A binder for this site on the nitrogen regulatory protein PII from Spirochaetaceae had to cover greasy side chains while accommodating the charged ones beside them. The surface was largely helical, with loop residues adjoining, and burying its charges without a partner could cost as much as covering its hydrophobic groups might gain. Every structure and outcome described here was computed, and none was measured in an assay.

Target sequence: MQQRIEIILNQAVEEDLFDRFQAHNVGTRYTKIAPAFGKGRSGERHGDHIWPEENLVLIMYCSTEEGERIIQAAREVKQLFPNEGIKLYTMPAENIQL

Starting nanobody (VHH): QVQLVESGGGLVQAGASLRLSCAASGSILTFRNSSIGWYRQAPGKQRELVAAIDNGDGSTNYADSVKGRFTISRDRAKNMVYLQMNSLKPEDTAVYYCNFKKEGKRLYYESWGQGTQVTVSS

Structure prediction before any mutation:
């Protein structure tokens, strides 16, 4: 079964996130949307939670096992930089053969 | 948050050996653009570098006062960092701190352990 993982992140942590992907041997296939802009809902808001001119979105489709390693990679970055915006969403995905 | 916990300190005679250990929470020793190492602080003195490993290329750096006597090593699988201290001198008496540094593109992270006391009597 596949899932879709969507990660919204500040570009400041992009290199570190991909370094962790490499360390876990995941994230080799992705779609990147940059720049991305938005407004967050967390605590103190300054117009948005993620700086609008420096965000990006990663979209990945993966197995449950690969998804667990992607999430772990993201957690490792968040552990070092807890105040930087990294948001991760997952949802079920059906792979339709064409 | 990265937690660093030192152990292995104690009271020893001059000429003796000690091995310090630092247990890290998480897989921090695999981060590129980072270093892991030991600093020490004697009473009334500034904290100074003792030894460090660059986690990217594995290169080591030692203070001149400890070269040839101290050896830093790590076990990346166990998230452990070690300092082998041989031929200890009274001048080595200090609190020894484990330290992790990570530089990102525009970000900096640093964590310190609580320290372990090393006392070398003459």
């Amino acid at each position: 079964m596949q899932q879709r993982i969507e990660i919204i992140l500040n570009q400041a942590v992009e290199e570190d996130l991909f370094d962790r992907f490499q360390a876990h041997n995941v994230g080799t296939r992705y779609t990147k949307i940059a720049p991305a802009f938005g407004k967050g809902r967390s605590g103190e808001r300054h117009g948005d939670h993620i700086w609008p001119e420096e965000n990006l979105v990663l979209i990945m489709y993966c197995s449950t096992e690969e998804g667990e390693r992607i999430i772990q990679a993201a957690r490792e970055v968040k552990q070092l930089f807890p105040n930087e915006g990294i948001k991760l969403y997952t949802m079920p995905a059906e792979n339709i053969q064409l | 948050q990265v937690q660093l916990v030192e152990s292995g300190g104690g009271l020893v005679q001059a000429g003796a050996s000690l091995r310090l250990s630092c247990a890290a929470s998480g897989s921090i020793l695999t981060f590129r653009n980072s270093s892991i190492g030991w600093y020490r602080q004697a009473p009334g003195k500034q904290r100074e570098l003792v030894a460090a490993i660059d986690n990217g290329d594995g290169s080591t750096n030692y203070a001149d006062s400890v070269k040839g006597r101290f050896t830093i090593s790590r076990d990346r699988a166990k998230n452990m960092v070690y300092l082998q201290m041989n031929s200890l001198k009274p001048e080595d008496t200090a609190v020894y701190y484990c330290n992790f540094k990570k530089e990102g593109k525009r970000l900096y992270y640093e964590s310190w352990g609580q320290g372990t006391q090393v006392t070398v009597s003459s």

Numbering is sequential along each chain, not by an antibody scheme. The nanobody, the initial running best, met the target mainly through CDR1 and CDR3. It faced hydrophobic L80 and F81, acidic E15, D16, D19, E76 and E84, and basic R20.

The first mutant, F100I, replaced a CDR3 ring that rested on target L80. The predicted consequence was weakened binding. No reliable pose emerged, suggesting that a short, branched side chain could not stand in for the ring.

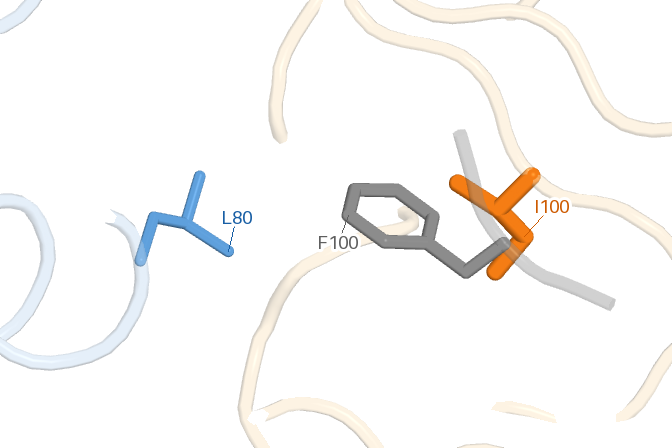
F100I near target L80, with the old side chain gray, the new one orange and target residues blue. Only one of the repeated predictions is pictured each time, with dashes for its possible hydrogen bonds; the text goes by what most predictions agree on, which may be fewer bonds.

F31L altered a CDR1 residue that lay against target R20, E76 and L80. Following this change, the binder was predicted to bind more weakly. Its placement became uncertain, perhaps because leucine lacks the broad, flat face needed to span those side chains.

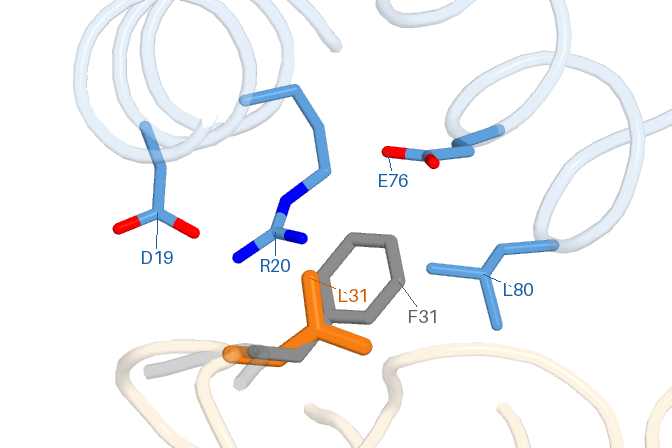
F31L with target D19, R20, E76 and L80.

L107K+Y109E put charges into CDR3, where L107 had touched target A12, F81 and E84, and Y109 had touched L80 and F81. With both in place, the binder plausibly bound worse, by the prediction. It could not be placed with confidence. Charges probably suited this greasy patch poorly, although neither change was tested alone.

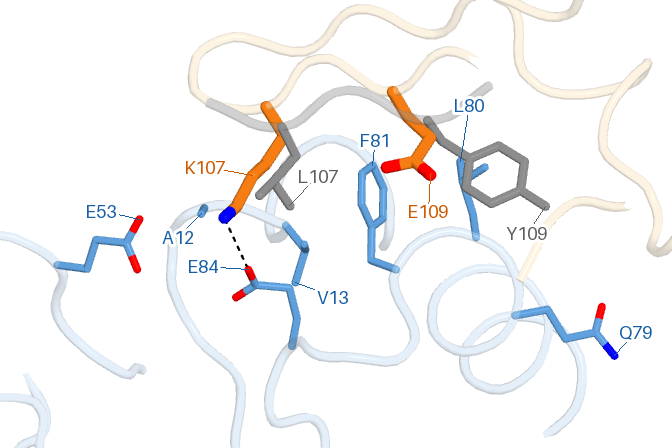
L107K+Y109E with target A12, V13, E53, Q79, L80, F81 and E84.

S27A removed a CDR1 hydroxyl from a residue that only grazed target R20 and E76. Predicted binding came out about equal to the running best. Alanine remained just as peripheral, while binder Q1 gained a backbone-to-backbone hydrogen bond with target Q79. The hydroxyl seemed dispensable, and the change was not kept.

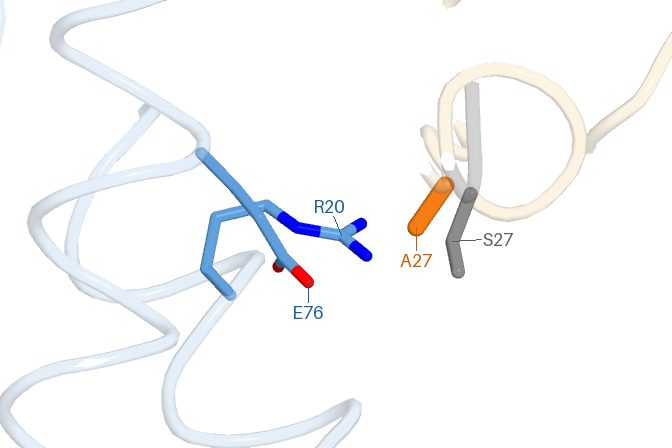
S27A with target R20 and E76.

F100M returned to the ring on target L80, and its computed consequence was weakened binding. Again there was no dependable pose. Since neither flexible methionine nor branched isoleucine served, the ring's shape probably mattered, whether for meeting L80 or for supporting CDR3.

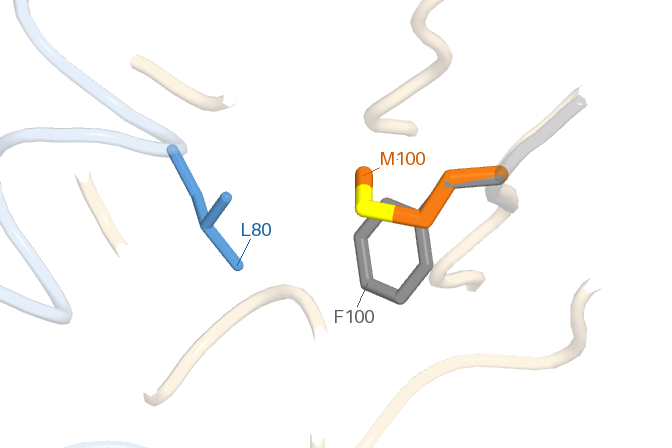
F100M, laid onto the earlier design's pose, with target L80.

F31Q put an amide in place of the ring contacting target R20, E76 and L80. Afterwards the binder was expected to bind more weakly, and its pose was unresolved. Glutamine can hydrogen-bond to charged neighbours, but like leucine it apparently could not replace the aromatic surface.

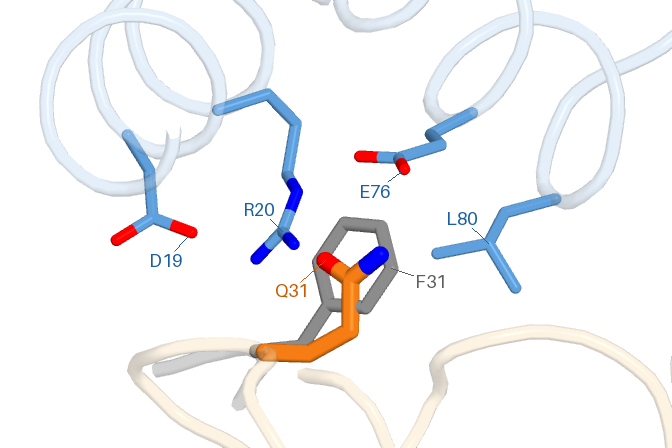
F31Q with target D19, R20, E76 and L80.

G104S added a small side chain to CDR3 where glycine had only brushed target D16. The prediction was that this binder plausibly bound better. Serine hydrogen-bonded to D16 and the backbone of target A12 and touched F81, which binder K102 now also reached. A small hydroxyl likely suited this polar spot at the edge of the greasy patch. The mutant became the running best.

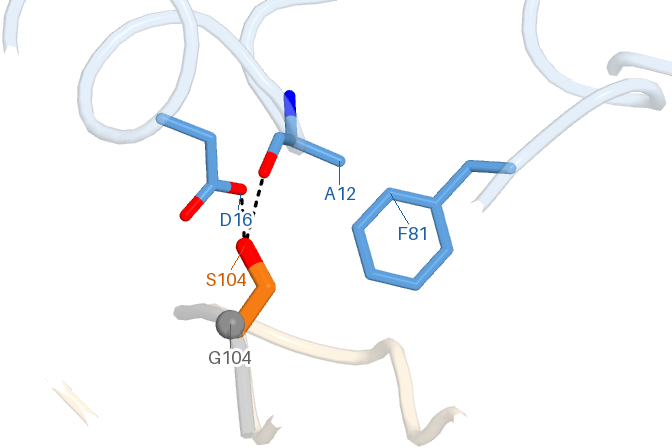
G104S with target A12, D16 and F81.

F31L+N33D+L107I altered both loops. F31 had lain against target R20, E76 and L80, N33 had skimmed E15, and L107 had touched F81 and E84. Predicted binding came out far weaker than for the running best, with no credible pose. F31L had already been harmful alone, and an aspartate near E15 may have added repulsion, but the share of each change was unknown.

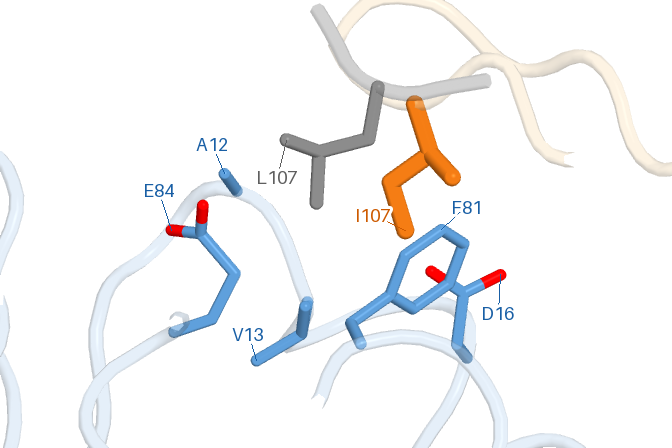
L107I, laid onto the earlier design's pose, with target A12, V13, D16, F81 and E84.

K102Y replaced a CDR3 lysine that formed a salt bridge with target D16 and leaned on L80 and F81. The predicted consequence was strengthened binding. Tyrosine hydrogen-bonded to D16 and lay against D16, L80 and F81, probably answering the acid while covering the greasy pair with a ring. Binder K105 gained contact with target E15, including a backbone hydrogen bond, while S104 lost touch with F81. This became the running best.

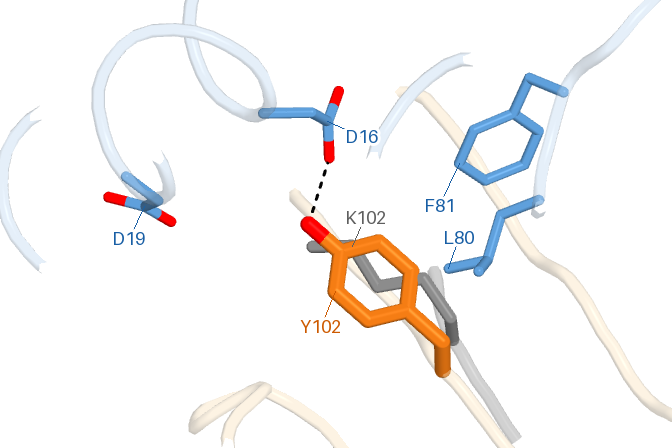
K102Y with target D16, D19, L80 and F81.

T30I changed a CDR1 residue that hydrogen-bonded to target R20 through both backbone and side chain. Following it, the binder was predicted to bind about as strongly as before. Isoleucine kept the backbone bond and settled against R20 and E76, so added packing may have offset the missing hydroxyl. The running best stayed as it was.

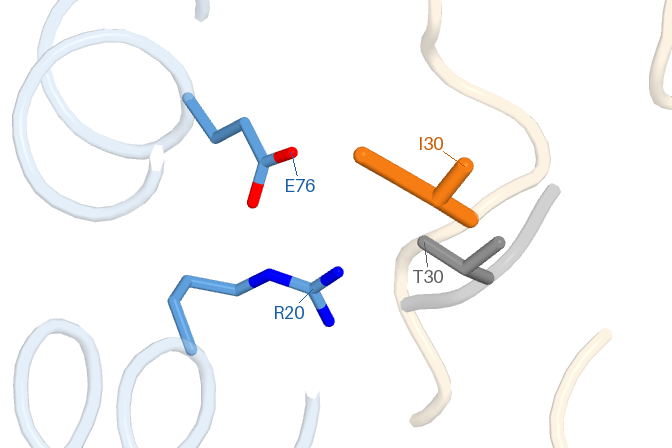
T30I with target R20 and E76.

F31S cut back the ring lying on target R20, E76 and L80. With serine in place, the model indicated plausibly worse binding. Serine found a hydrogen bond to target D19, and binder I28 made contact with L80, but the ring's contacts vanished, as did the backbone bond from binder T30 to R20. A small polar group seemed poor compensation for that surface.

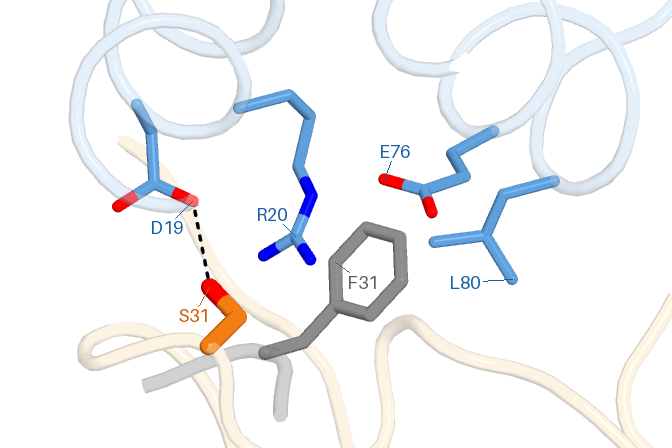
F31S with target D19, R20, E76 and L80.

Y108S removed a CDR3 ring that had only marginal contact with target F81. Computed binding came out about equal to the running best. Serine was similarly remote, suggesting that this ring contributed little to the interface. The change was not carried forward.

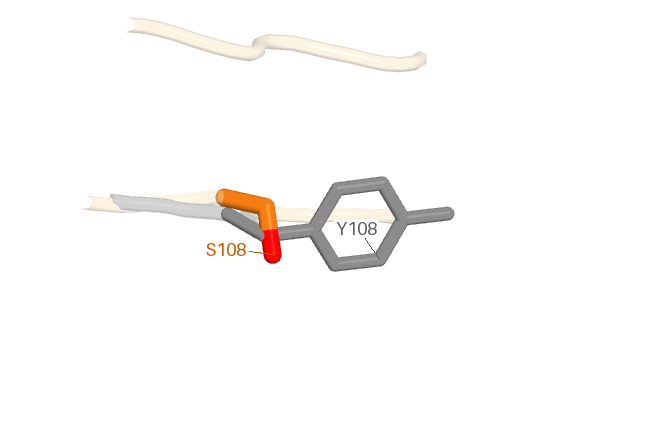
Y108S, with no target residue close enough to be drawn.

G26A+Y102F paired a change in CDR1, where G26 grazed target Q79, with one at the tyrosine that hydrogen-bonded to D16 and covered D16, L80 and F81. The modelled consequence was weakened binding. Alanine stayed peripheral, and phenylalanine kept the packing but lost the hydrogen bond. The backbone bond from binder K105 to target E15 also disappeared. The missing hydroxyl was the likelier cause, though an effect of G26A on the loop could not be excluded.

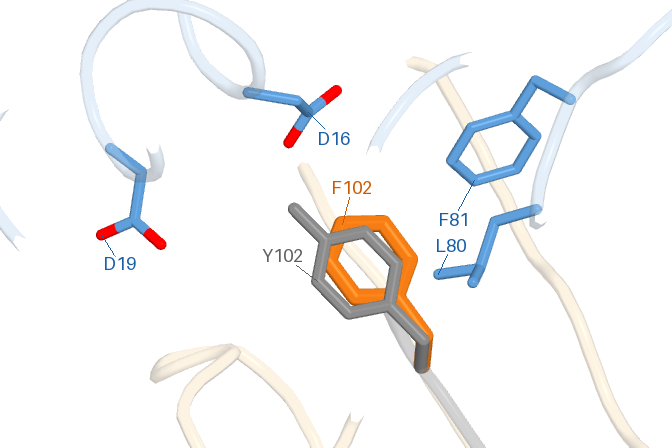
Y102F with target D16, D19, L80 and F81.

R106E+Y109I changed CDR3 residues that touched target Q11 and A12, and L80 and F81, respectively. Following these changes, the binder was predicted to bind more weakly. Glutamate retained only A12 and isoleucine only F81, although binder L107 gained contact with A12. Either an extra acid near an acidic surface or the loss of L80 coverage could have been responsible.

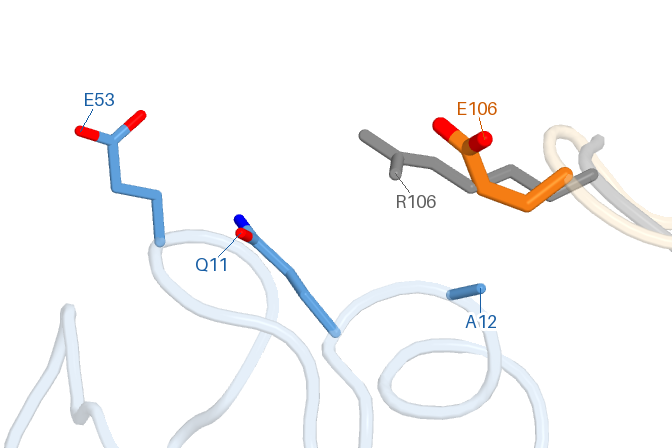
R106E with target Q11, A12 and E53.

Y102F+R106K altered the tyrosine bonded to target D16 and resting on L80 and F81, along with the arginine touching Q11 and A12. This binder plausibly bound worse in the prediction. Phenylalanine again packed without bonding to D16, and lysine touched only A12. Both mutants carrying Y102F had lost ground, which implicated the hydroxyl without isolating it.

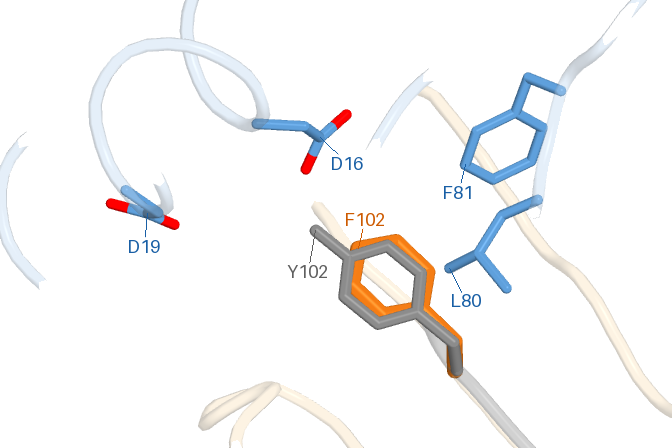
Y102F with target D16, D19, L80 and F81.

T30I+K105R changed the threonine hydrogen-bonded to target R20 and the CDR3 lysine that touched E15 and bonded to it through the backbone. Predicted binding came out stronger than for the running best. Isoleucine again lay against R20 and E76, arginine kept the lysine's contacts, and binder L107 gained A12. Because T30I alone had been neutral, the gain pointed to K105R, alone or in concert with it, though the contacts did not show why. Both changes entered the running best.

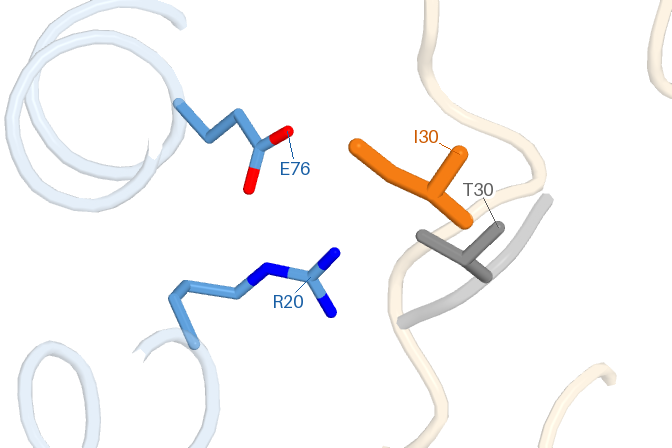
T30I with target R20 and E76.

R106K+L107M changed neighbours in CDR3, where R106 touched target Q11 and A12, and L107 touched A12, V13, F81 and E84. The expected consequence was strengthened binding. Lysine hydrogen-bonded to Q11 and stayed against A12, while methionine kept all of leucine's partners and reached D16 too. Its longer, unbranched chain may have fitted this surface more closely, but the changes were not separated. Both were carried forward.

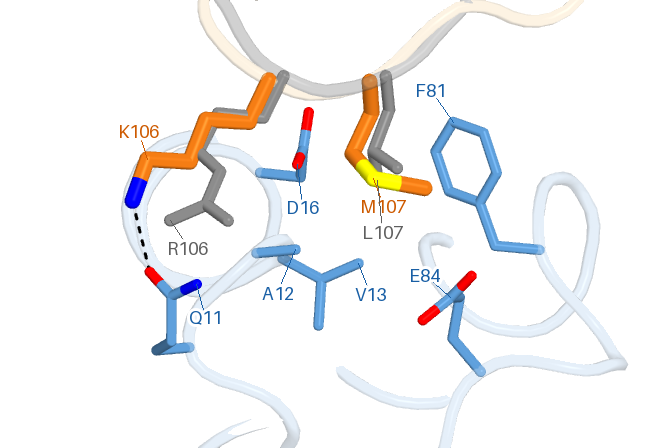
R106K+L107M with target Q11, A12, V13, D16, F81 and E84.

R32K+K106R+Y109G involved both loops. In CDR1, R32 had formed a salt bridge with target D19 and a hydrogen bond with Q22. K106 had bonded to Q11 and touched A12, and Y109 had rested on L80 and F81. The resulting binder was predicted to bind more weakly. K32 kept the salt bridge but not the bond to Q22, R106 touched only A12, and G109 made no lasting contact. Uncovering L80 and F81 was a likely cost, though any of the changes could have contributed.

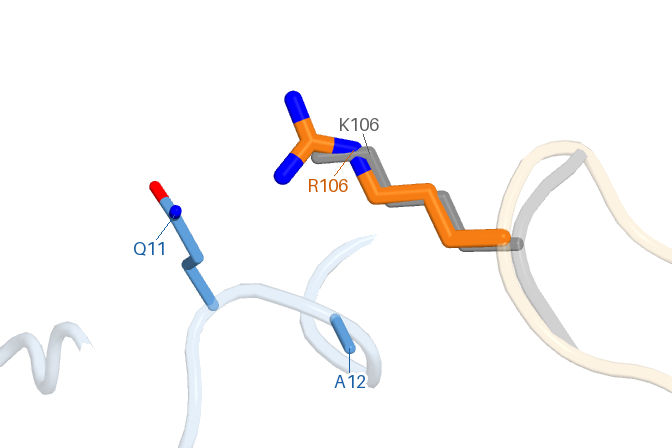
K106R with target Q11 and A12.

F31Y+R32A+N33R rewrote a stretch of CDR1. F31 had lain against target R20, E76 and L80, R32 had engaged D19 and Q22, and N33 had hydrogen-bonded to D19. With these changes, the prediction was that the binder plausibly bound better. Tyrosine preserved the ring's contacts and added hydrogen bonds to target Q79 and the backbone of E76. A32 made no sustained contact, but R33 formed salt bridges with both E15 and D19. The positive charge had in effect moved to a position that reached both acids. That shift and the new hydroxyl could each have helped, and the mutant became the running best.

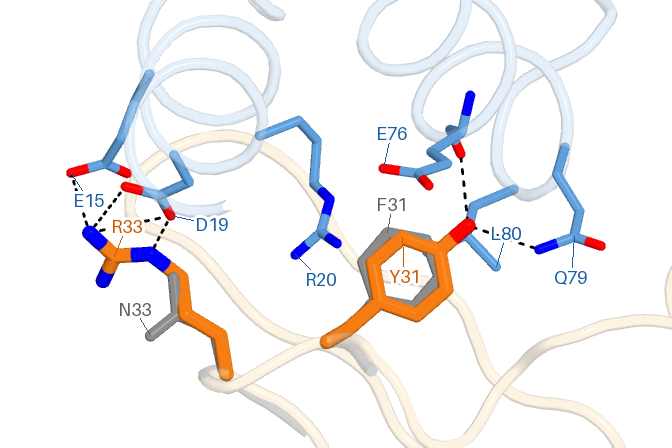
F31Y+N33R with target E15, D19, R20, E76, Q79 and L80.

This was the best design overall, carrying T30I+F31Y+R32A+N33R+K102Y+G104S+K105R+R106K+L107M. It was predicted to bind far better than the starting nanobody, with a confidently modelled interface in which binder R105 also formed a salt bridge with target E15.

Final sequence: QVQLVESGGGLVQAGASLRLSCAASGSILIYARSSIGWYRQAPGKQRELVAAIDNGDGSTNYADSVKGRFTISRDRAKNMVYLQMNSLKPEDTAVYYCNFKYESRKMYYESWGQGTQVTVSS

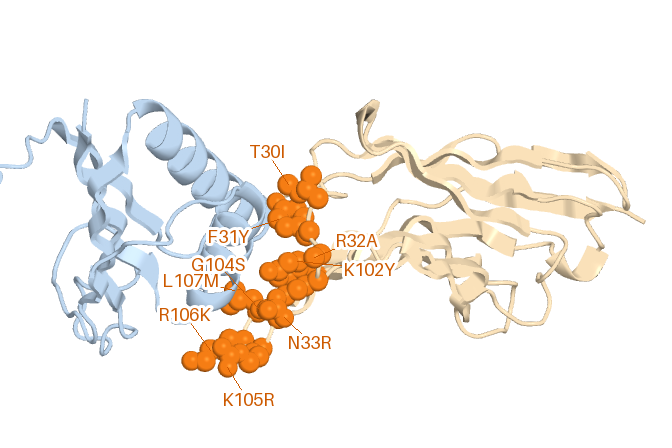
The final complex, with the target pale blue, the binder pale orange and side chains that differ from the start as orange spheres.

The predictions favored a binder that covered target L80 and F81 with rings and gave the surrounding acids polar partners. Aromatic residues at binder positions 31, 100, 102 and 109 carried that core, with tyrosine preferred at 102 for its apparent ability to satisfy D16 and well accommodated at 31 beside E76 and Q79. Around the core, they favored serine at 104 toward D16, a flexible hydrophobic chain at 107 across A12, V13 and F81, and arginines at 33 and 105 facing the acidic E15 and D19 edge. Support for Y31, R33, K106, M107 and Y109 came from combined changes, so their individual worth was less certain. Binder positions 27, 30 and 108 tolerated the substitutions tried. The predictions disfavored non-aromatic replacements at 31 and 100, and combinations that removed the hydroxyl at 102, stripped the ring from 109, put charges on the greasy patch or added acids to the binder's contact loops.